Redesigning an antibody against Diphthamide biosynthesis protein 3

The target, Diphthamide biosynthesis protein 3: MENIIDYDVYFDEEFISFYEEVRLSKFHFDKEKQIYKYLCPCGDFFQISLEELEEGENVAKCPSCSLIVLVITE

The starting antibody Fv: VH: EVQLVESGGGLVKPGGSLRLSCAASGFTVHDHFMHWVRQAPGKGLEWVSSISGVRGRKYYADSVKGRFTISRDNSGNSLFLQMNSLRVEDTAVYYCARLDYSFDDENEPTYTWNWGQGTLVTVSS VL: QSVLTQTPSASGTPGQRVTISCSGSRSIIDNKHVYWFQQFPGAAPQLLIYRSDQRPSGVPARFSGSKSDTSASLAISGLRSEDEAHYYCAAYDHSTMYLVFGGGTKVTVL

Modelled complex:
């Protein structure tokens, strides 16, 4: 059975729609820039920096479109 | 070795339905951006539909929205296109295509595209 | 609806340089994200250039890509009779996530 549920999360009674939940291990890490990257369906890459992760951020954003992914740290 | 093999094409009347299959080997369909791209006889390439991400997000060209449904099956490692309410202008060779990516030593993306050989759909009264 | 525009044909004699252009809006064409495909009659397309100017392994060096703000170009140096084919640019539209193909350019070797 195909799972068609978009992962939507309520924050402060707002509806947030993530493209996907992605384990950090699936991201490519650019050691020079300290940025994690994961392919976006718009042809660019979702990005989150190591600094942002260390500050508690768990959302990677695409610089070219409005899509976002939830980063799963394990 | 990566292979994509389309099947399910044939002759169908306008208003009819047809289901295309794309059997994949050498990779896991769920791990890649997968596309259906069509080419009418003597014409250029036209994107039809894509499915991407682990959750299977689906995208459709405006000309097929509401009529075509892309899907994939992890157990059979296959991509599908369900085509309903077919029209004469849907006549084309339908290709299954895969996009894969990695990063080089300079942290720049590299891309691979694989294409099947296509399956012919003819919509004619 | 988003469009990639190519001239429909180009020609040259063996040994010459042929250039093909591909243009579109910024949401479709980021000059770093254009793909070029080569298609021979009766065959599936094959990747020729990715990221506007990069050659996959096995593609001859006489094929090169170049870029500007709203367009990408494919050049064939030292044109050979086996280069006679259709050539398509393609890119994802960042605003819609659609994959867009140009209309194609028929290259004829005279």
């Amino acid at each position: 059975m195909e799972n068609i549920i978009d992962y939507d999360v309520y924050f402060d009674e707002e509806f947030i729609s993530f493209y996907e939940e992605v384990r950090l291990s699936k991201f490519h890490f650019d050691k020079e820039k300290q940025i994690y990257k994961y392919l976006c369906p718009c042809g660019d890459f979702f990005q989150i920096s190591l600094e942002e992760l260390e500050e508690g951020e768990n959302v990677a954003k695409c610089p070219s479109c409005s899509l976002i992914v939830l980063v799963i740290t394990e | 070795e990566v292979q994509l093999v389309e099947s399910g094409g044939g002759l169908v009347k306008p208003g009819g339905s047809l289901r295309l299959s794309c059997a994949a080997s050498g990779f896991t369909v769920h791990d890649h951006f997968m596309h259906w791209v069509r080419q009418a006889p003597g014409k250029g390439l036209e994107w039809v539909s894509s499915i991407s991400g682990v959750r299977g997000r689906k995208y459709y060209a405006d000309s097929v929205k509401g009529r075509f449904t892309i899907s994939r099956d992890n157990s059979g490692n296959s991509l599908f296109l369900q085509m309903n309410s077919l029209r004469v202008e849907d006549t084309a060779v339908y290709y299954c295509a895969r996009l894969d990516y990695s990063f080089d030593d300079e942290n720049e993306p590299t891309y691979t595209w694989n294409w099947g050989q296509g399956t012919l759909v003819t919509v004619s009264s | 609806q988003s469009v990639l525009t190519q001239t429909p044909s180009a020609s040259g004699t063996p040994g010459q340089r042929v250039t093909i252009s591909c243009s579109g809006s910024r949401s479709i064409i980021d000059n770093k994200h254009v793909y070029w495909f080569q298609q021979f009659p009766g065959a599936a397309p094959q990747l020729l250039i990715y990221r506007s100017d990069q050659r996959p392994s096995g593609v001859p060096a006489r094929f090169s890509g170049s870029k500007s703000d709203t367009s990408a170009s494919l050049a064939i140096s030292g044109l050979r009779s086996e280069d006679e084919a259709h050539y398509y640019c393609a890119a994802y539209d960042h605003s819609t996530m659609y994959l867009v193909f140009g209309g194609g350019t028929k290259v004829t070797v005279l």

Numbering is sequential along each chain. The target site includes a largely nonpolar stretch from Leu39 to Phe45, neighboured by Tyr19 and Glu20, His28 and Asp30, and Ser64 to Leu67. Every structure and binding outcome here is computed, not measured. Each variant is built on the incumbent, the best design so far, and compared with it.

Problem: Heavy-chain Gly53 hydrogen-bonds through its backbone to target Tyr19, Gly56 has no stable contact, and Phe103 lies against target His28, Lys37 and Phe45. What do G53R, G56K and F103Y do?

Solution: Predicted affinity is far lower. No reliable pose emerges, so the cause cannot be located.

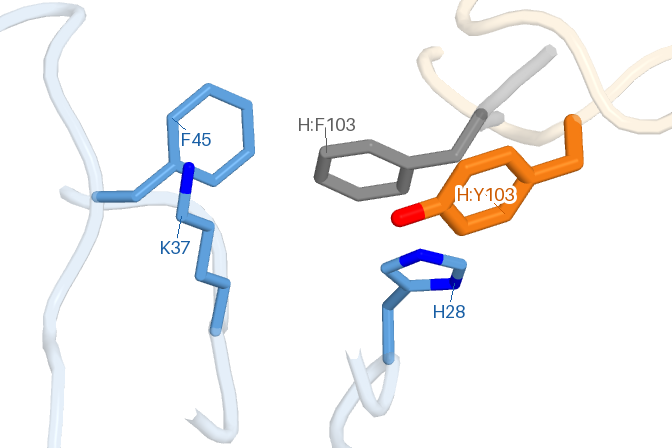
Heavy-chain F103Y, overlaid on the earlier pose, by target His28, Lys37 and Phe45, with the old side chain gray, the new orange and the target blue. In every panel, a dashed line is a polar contact in that particular model; only those that persist from model to model count as bonds in the text.

Problem: Heavy-chain Phe33 covers target Leu39, Cys40 and Pro41, and Ser52 hydrogen-bonds to target Tyr19. How do F33I and S52M fare alongside F103T?

Solution: The variant ranks far lower and cannot be placed with confidence. Removing two aromatic rings may cost too much packing.

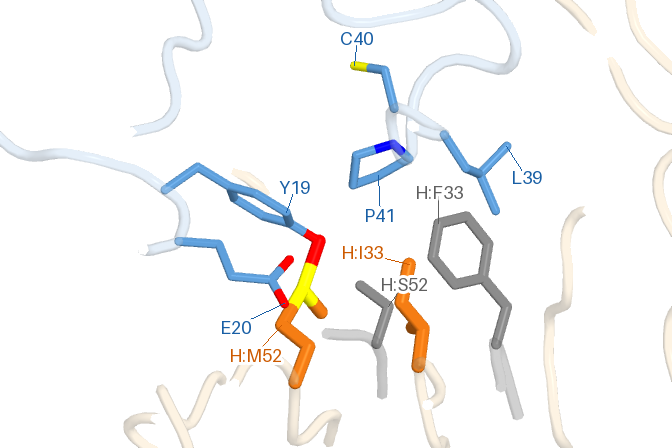
Heavy-chain F33I and S52M by target Tyr19, Glu20 and Leu39 to Pro41.

Problem: Heavy-chain Asn107 hydrogen-bonds to target His28 and Asp30, while light-chain Met97 rests on target Pro41, Cys42, Cys65 and Leu67. What follows from heavy-chain G53V and N107R with light-chain M97Q?

Solution: Binding is predicted to be much worse, and the pose is uncertain. Polar glutamine may suit that nonpolar patch poorly.

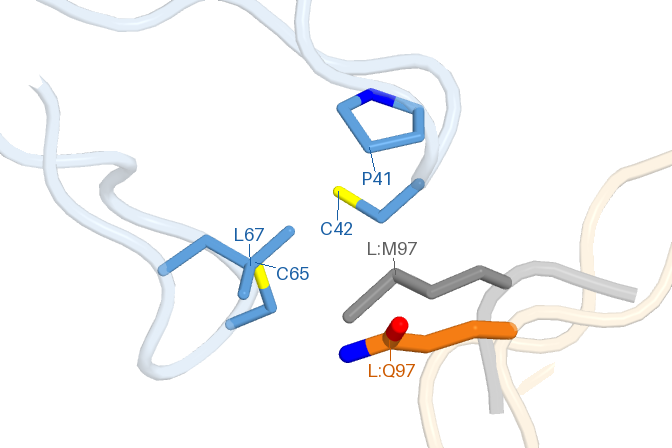
Light-chain M97Q, overlaid on the earlier pose, by target Pro41, Cys42, Cys65 and Leu67.

Problem: Heavy-chain Val54 touches target Glu20 and bonds to it through its own backbone. What if V54I joins F103I and N107Y?

Solution: The set is expected to hurt greatly. Without a dependable pose, lost Phe103 packing and Asn107 hydrogen bonds are only suspects.

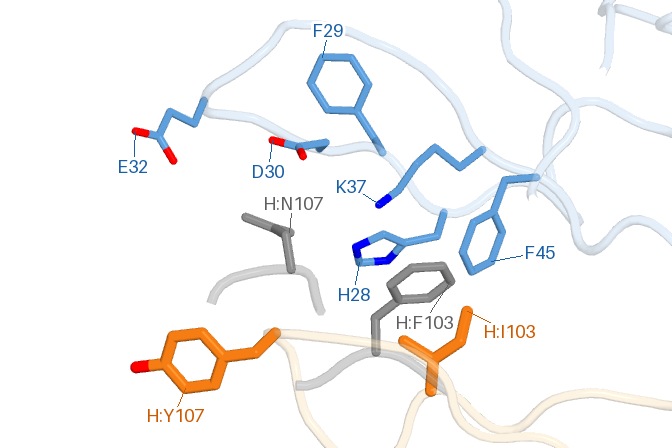
Heavy-chain N107Y and F103I by target His28 to Asp30, Glu32, Lys37 and Phe45.

Problem: Heavy-chain Tyr111 grazes target Leu39, Gly43 and Phe45. Light-chain His33 bonds to the backbone of target Gly43, and Tyr92 touches target Cys42 and Gly43. What about heavy-chain Y111F with light-chain H33L and Y92T?

Solution: Predicted affinity is higher, making this the incumbent. Phe111 settles onto target Leu39 and Phe45, Leu33 covers Cys42 to Asp44, and Thr92 bonds to the Pro41 backbone. Light-chain Arg51 gains a salt bridge to target Asp44, and light-chain His94 a bond to the Ser64 backbone. The closer fit apparently outweighs losses at heavy-chain Gly53, Val54 and Tyr59.

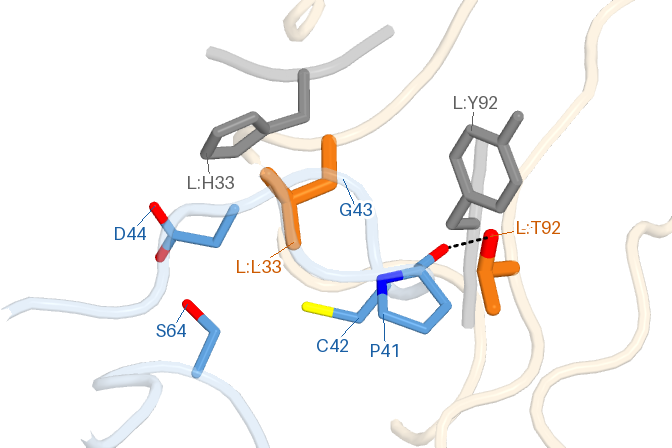
Light-chain H33L and Y92T by target Pro41 to Asp44 and Ser64.

Problem: Heavy-chain Tyr101 lies on target Leu39 and Phe45 and bonds to the Leu39 backbone. How does Y101K with F103L compare?

Solution: It ranks far lower, with no trustworthy pose. Two rings beside target Phe45 are gone, and lysine probably fits this nonpolar surface badly.

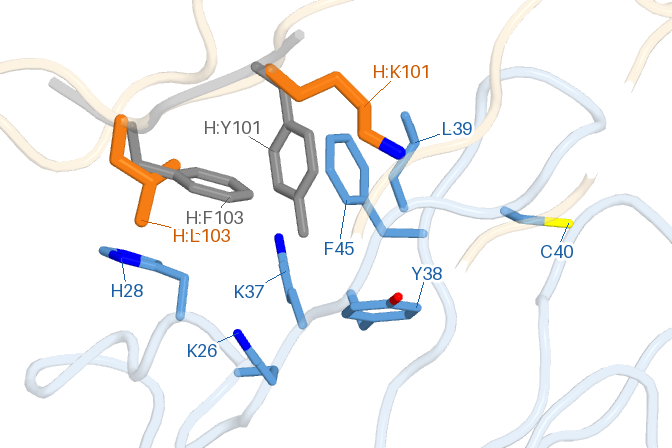
Heavy-chain Y101K and F103L, overlaid on the earlier pose, by target Lys26, His28, Lys37 to Cys40 and Phe45.

Problem: Heavy-chain Ser52 and Val54 bond to target Tyr19 and Glu20 respectively, and light-chain Met97 occupies the patch around target Cys42. What do heavy-chain S52M and V54Y do with light-chain M97F?

Solution: This variant is predicted to bind better and becomes the incumbent. Met52 trades its hydrogen bond for contact with target Pro41, Tyr54 adds packing against Glu20, and Phe97 keeps methionine's partners. Larger side chains plausibly fill the interface better. S52M, seen earlier in a much lower-ranked variant, is evidently tolerable in this company.

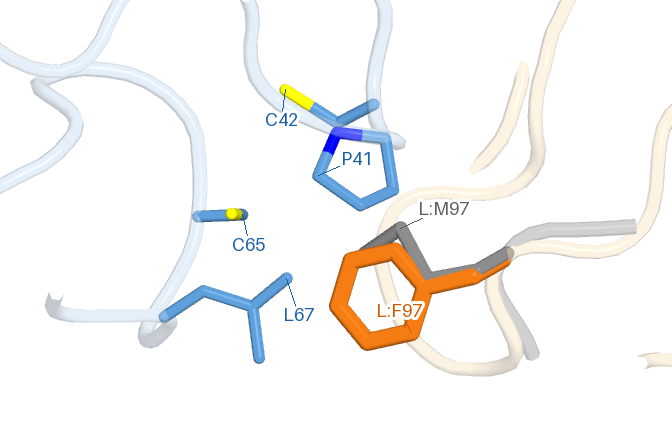
Light-chain M97F by target Pro41, Cys42, Cys65 and Leu67.

Problem: Heavy-chain Arg55 now leans on target Tyr7, and Phe103 still meets target His28, Lys37 and Phe45. What comes of R55E with F103T?

Solution: The pair is expected to reduce affinity sharply. Glu55 only brushes target Tyr19, Glu20 and Glu21, an acidic neighbourhood likely to repel it. Thr103 hardly reaches His28, and heavy-chain Asn107 loses its hydrogen bonds, suggesting a displaced loop.

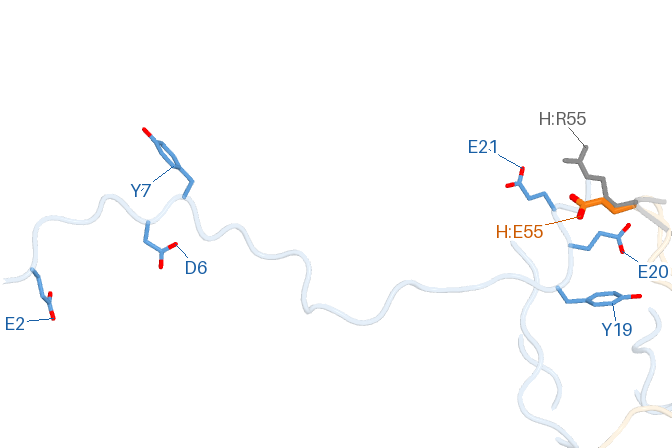
Heavy-chain R55E by target Glu2, Asp6, Tyr7 and Tyr19 to Glu21.

Problem: At the same heavy-chain positions, what about R55N with F103L?

Solution: Predicted affinity is much lower. Asn55 makes a backbone bond to target Glu20, but Leu103 touches His28 and Asp30, leaving Lys37 and Phe45, and Asn107 again loses its bonds. With no acid added this time, suspicion falls more on losing Phe103.

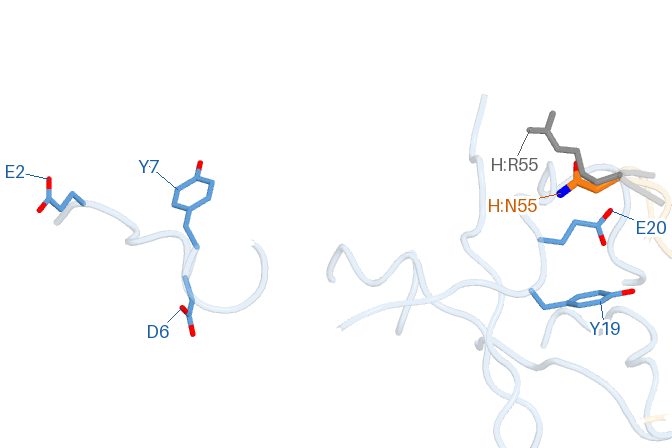
Heavy-chain R55N by target Glu2, Asp6, Tyr7, Tyr19 and Glu20.

Problem: Light-chain Thr92 touches target Cys42. What happens when T92L accompanies heavy-chain F103Y, which adds a hydroxyl to the ring beside target His28, Lys37 and Phe45?

Solution: The variant ranks far lower. Leu92 contacts target Pro41 and Cys42, but Tyr103 retains only His28. Even a hydroxyl may unseat this ring, though T92L could share the blame.

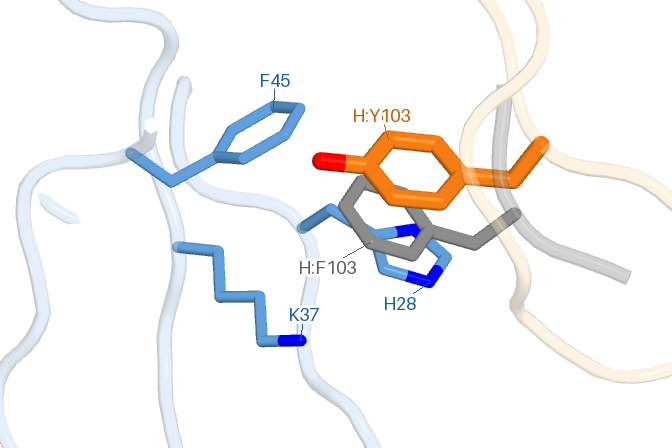
Heavy-chain F103Y by target His28, Lys37 and Phe45.

Problem: Heavy-chain Tyr54 meets target Glu20, heavy-chain Phe111 meets target Leu39 and Phe45, and light-chain Phe97 sits by target Cys42. How do Y54F, F111V and F97Y fare at these positions?

Solution: They are expected to hurt badly. Phe54 keeps only its backbone bond, and Val111, probably too short, has no lasting target contact. Tyr97 keeps its partners, so the contacts reveal no cost from its hydroxyl.

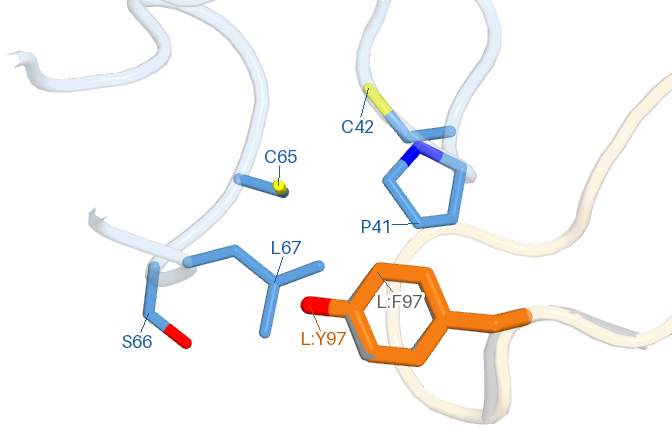
Light-chain F97Y by target Pro41, Cys42 and Cys65 to Leu67.

Problem: Heavy-chain Tyr101 contacts target Leu39 and Phe45, whereas light-chain Asp30 has no regular target partner. What do Y101Q and D30G bring, respectively?

Solution: The variant is predicted to bind far worse. Gln101 touches both residues but lacks the bond to the Leu39 backbone and tyrosine's broad face, a likely cost. Gly30 makes no stable contact, though it might loosen its loop.

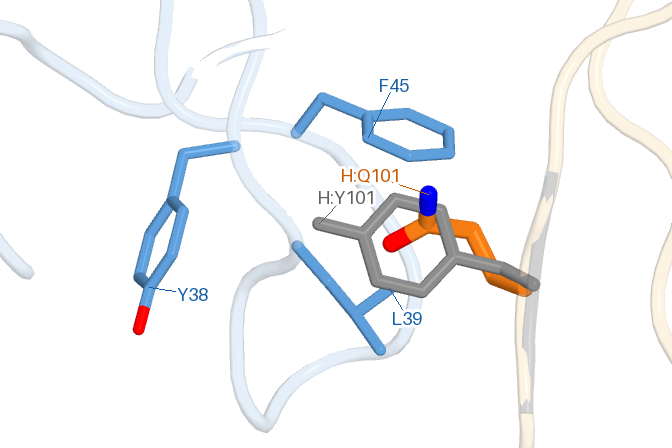
Heavy-chain Y101Q by target Tyr38, Leu39 and Phe45.

Problem: Light-chain Thr92 and His94 both touch target Cys42, and His94 also reaches target Cys65 and the Ser64 backbone. What is the effect of T92V and H94S?

Solution: Predicted affinity is about the same, and the incumbent stays. Val92 keeps the Cys42 contact, while Ser94 only skims the target. The histidine's contacts seem to contribute little.

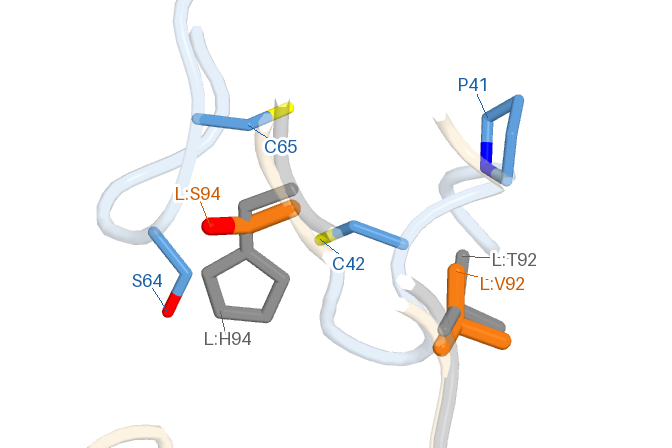
Light-chain H94S and T92V by target Pro41, Cys42, Ser64 and Cys65.

Problem: Heavy-chain Phe33 covers target Leu39 to Pro41, heavy-chain Gly56 has no stable contact, and light-chain Leu33 touches target Gly43 and Asp44. What about heavy-chain F33I and G56Y with light-chain L33G?

Solution: This ranks lower. Ile33 merely grazes target Leu39, and neither Tyr56 nor Gly33 holds a contact. Light-chain Lys32 picks up target Cys42 and Gly43, apparently too little to replace the lost packing.

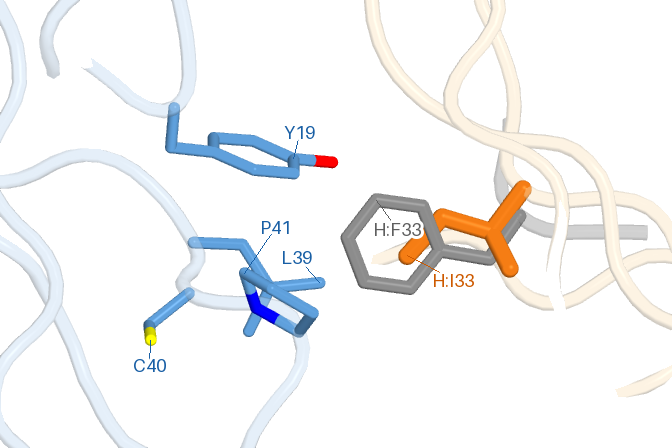
Heavy-chain F33I by target Tyr19 and Leu39 to Pro41.

Problem: Heavy-chain Gly53 now scarcely touches target Tyr19 and Glu20, and Arg55 rests on target Tyr7. What do G53Q and R55A do?

Solution: The pair is expected to enhance affinity and becomes the incumbent. Gln53 packs against target Tyr38 and hydrogen-bonds to it, Ala55 touches Glu20, and heavy-chain Met52 gains Tyr19. These gains likely outweigh the bonds lost from heavy-chain Tyr54 to Glu20 and Arg57 to Phe18. Arg55 appears dispensable, which further implicates Phe103 in the earlier paired mutations.

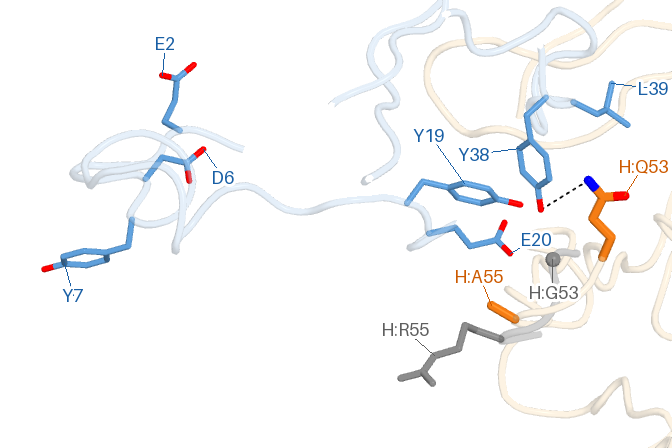
Heavy-chain R55A and G53Q by target Glu2, Asp6, Tyr7, Tyr19, Glu20, Tyr38 and Leu39.

Problem: Heavy-chain Asn107 bonds to target His28 and Asp30, light-chain Leu33 covers target Cys42 to Asp44, and light-chain His94 contacts target Cys42, Ser64 and Cys65. How does heavy-chain N107D fare with light-chain L33H and H94K?

Solution: It ranks about level, leaving the incumbent in place. Asp107 keeps the His28 bond but brings like charge near target Asp30. His33 bonds to the Gly43 backbone, Lys94 touches only Ser64, and light-chain Thr92 loses its bond to Pro41. These changes may be minor or may cancel.

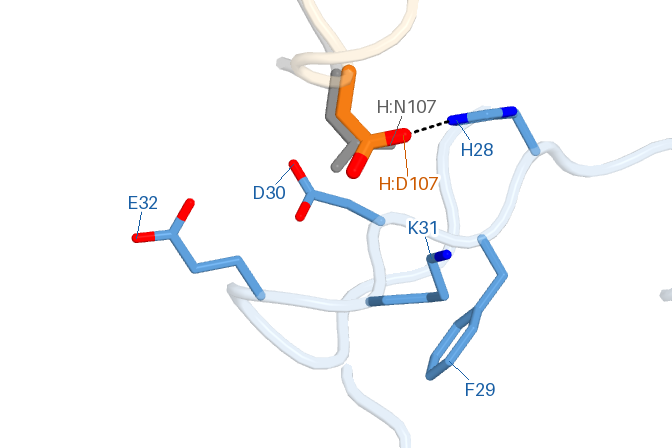
Heavy-chain N107D by target His28 to Glu32.

The best design overall carries heavy-chain S52M, G53Q, V54Y, R55A and Y111F with light-chain H33L, Y92T and M97F. It is predicted to bind far better than the start, with a confidently modelled interface.

Its sequence: VH: EVQLVESGGGLVKPGGSLRLSCAASGFTVHDHFMHWVRQAPGKGLEWVSSIMQYAGRKYYADSVKGRFTISRDNSGNSLFLQMNSLRVEDTAVYYCARLDYSFDDENEPTFTWNWGQGTLVTVSS VL: QSVLTQTPSASGTPGQRVTISCSGSRSIIDNKLVYWFQQFPGAAPQLLIYRSDQRPSGVPARFSGSKSDTSASLAISGLRSEDEAHYYCAATDHSTFYLVFGGGTKVTVL

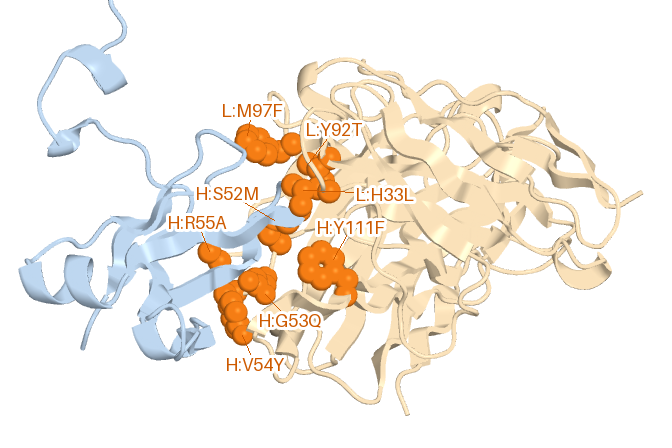
The final complex, with the target pale blue, the antibody pale orange and mutated side chains as orange spheres.

The predictions favor aromatic cover over target Leu39 to Phe45, supplied by heavy-chain Phe33, Tyr101, Phe103 and Phe111. Every variant replacing Phe103, even with tyrosine, ranks far lower, although no mutation is tested alone. Around target Cys42, they favor nonpolar light-chain Phe97, with compact threonine or valine at 92. Light-chain 33 accepts leucine or histidine, and 94 is permissive.

Toward target Tyr19, Glu20 and Tyr38, the favored heavy-chain set is nonpolar Met52, hydrogen-bonding Gln53, aromatic Tyr54 and small Ala55. Heavy-chain Asn107 offers a polar partner for target His28 and Asp30. The predictions argue against shrinking the central aromatic side chains or replacing them with polar or charged ones.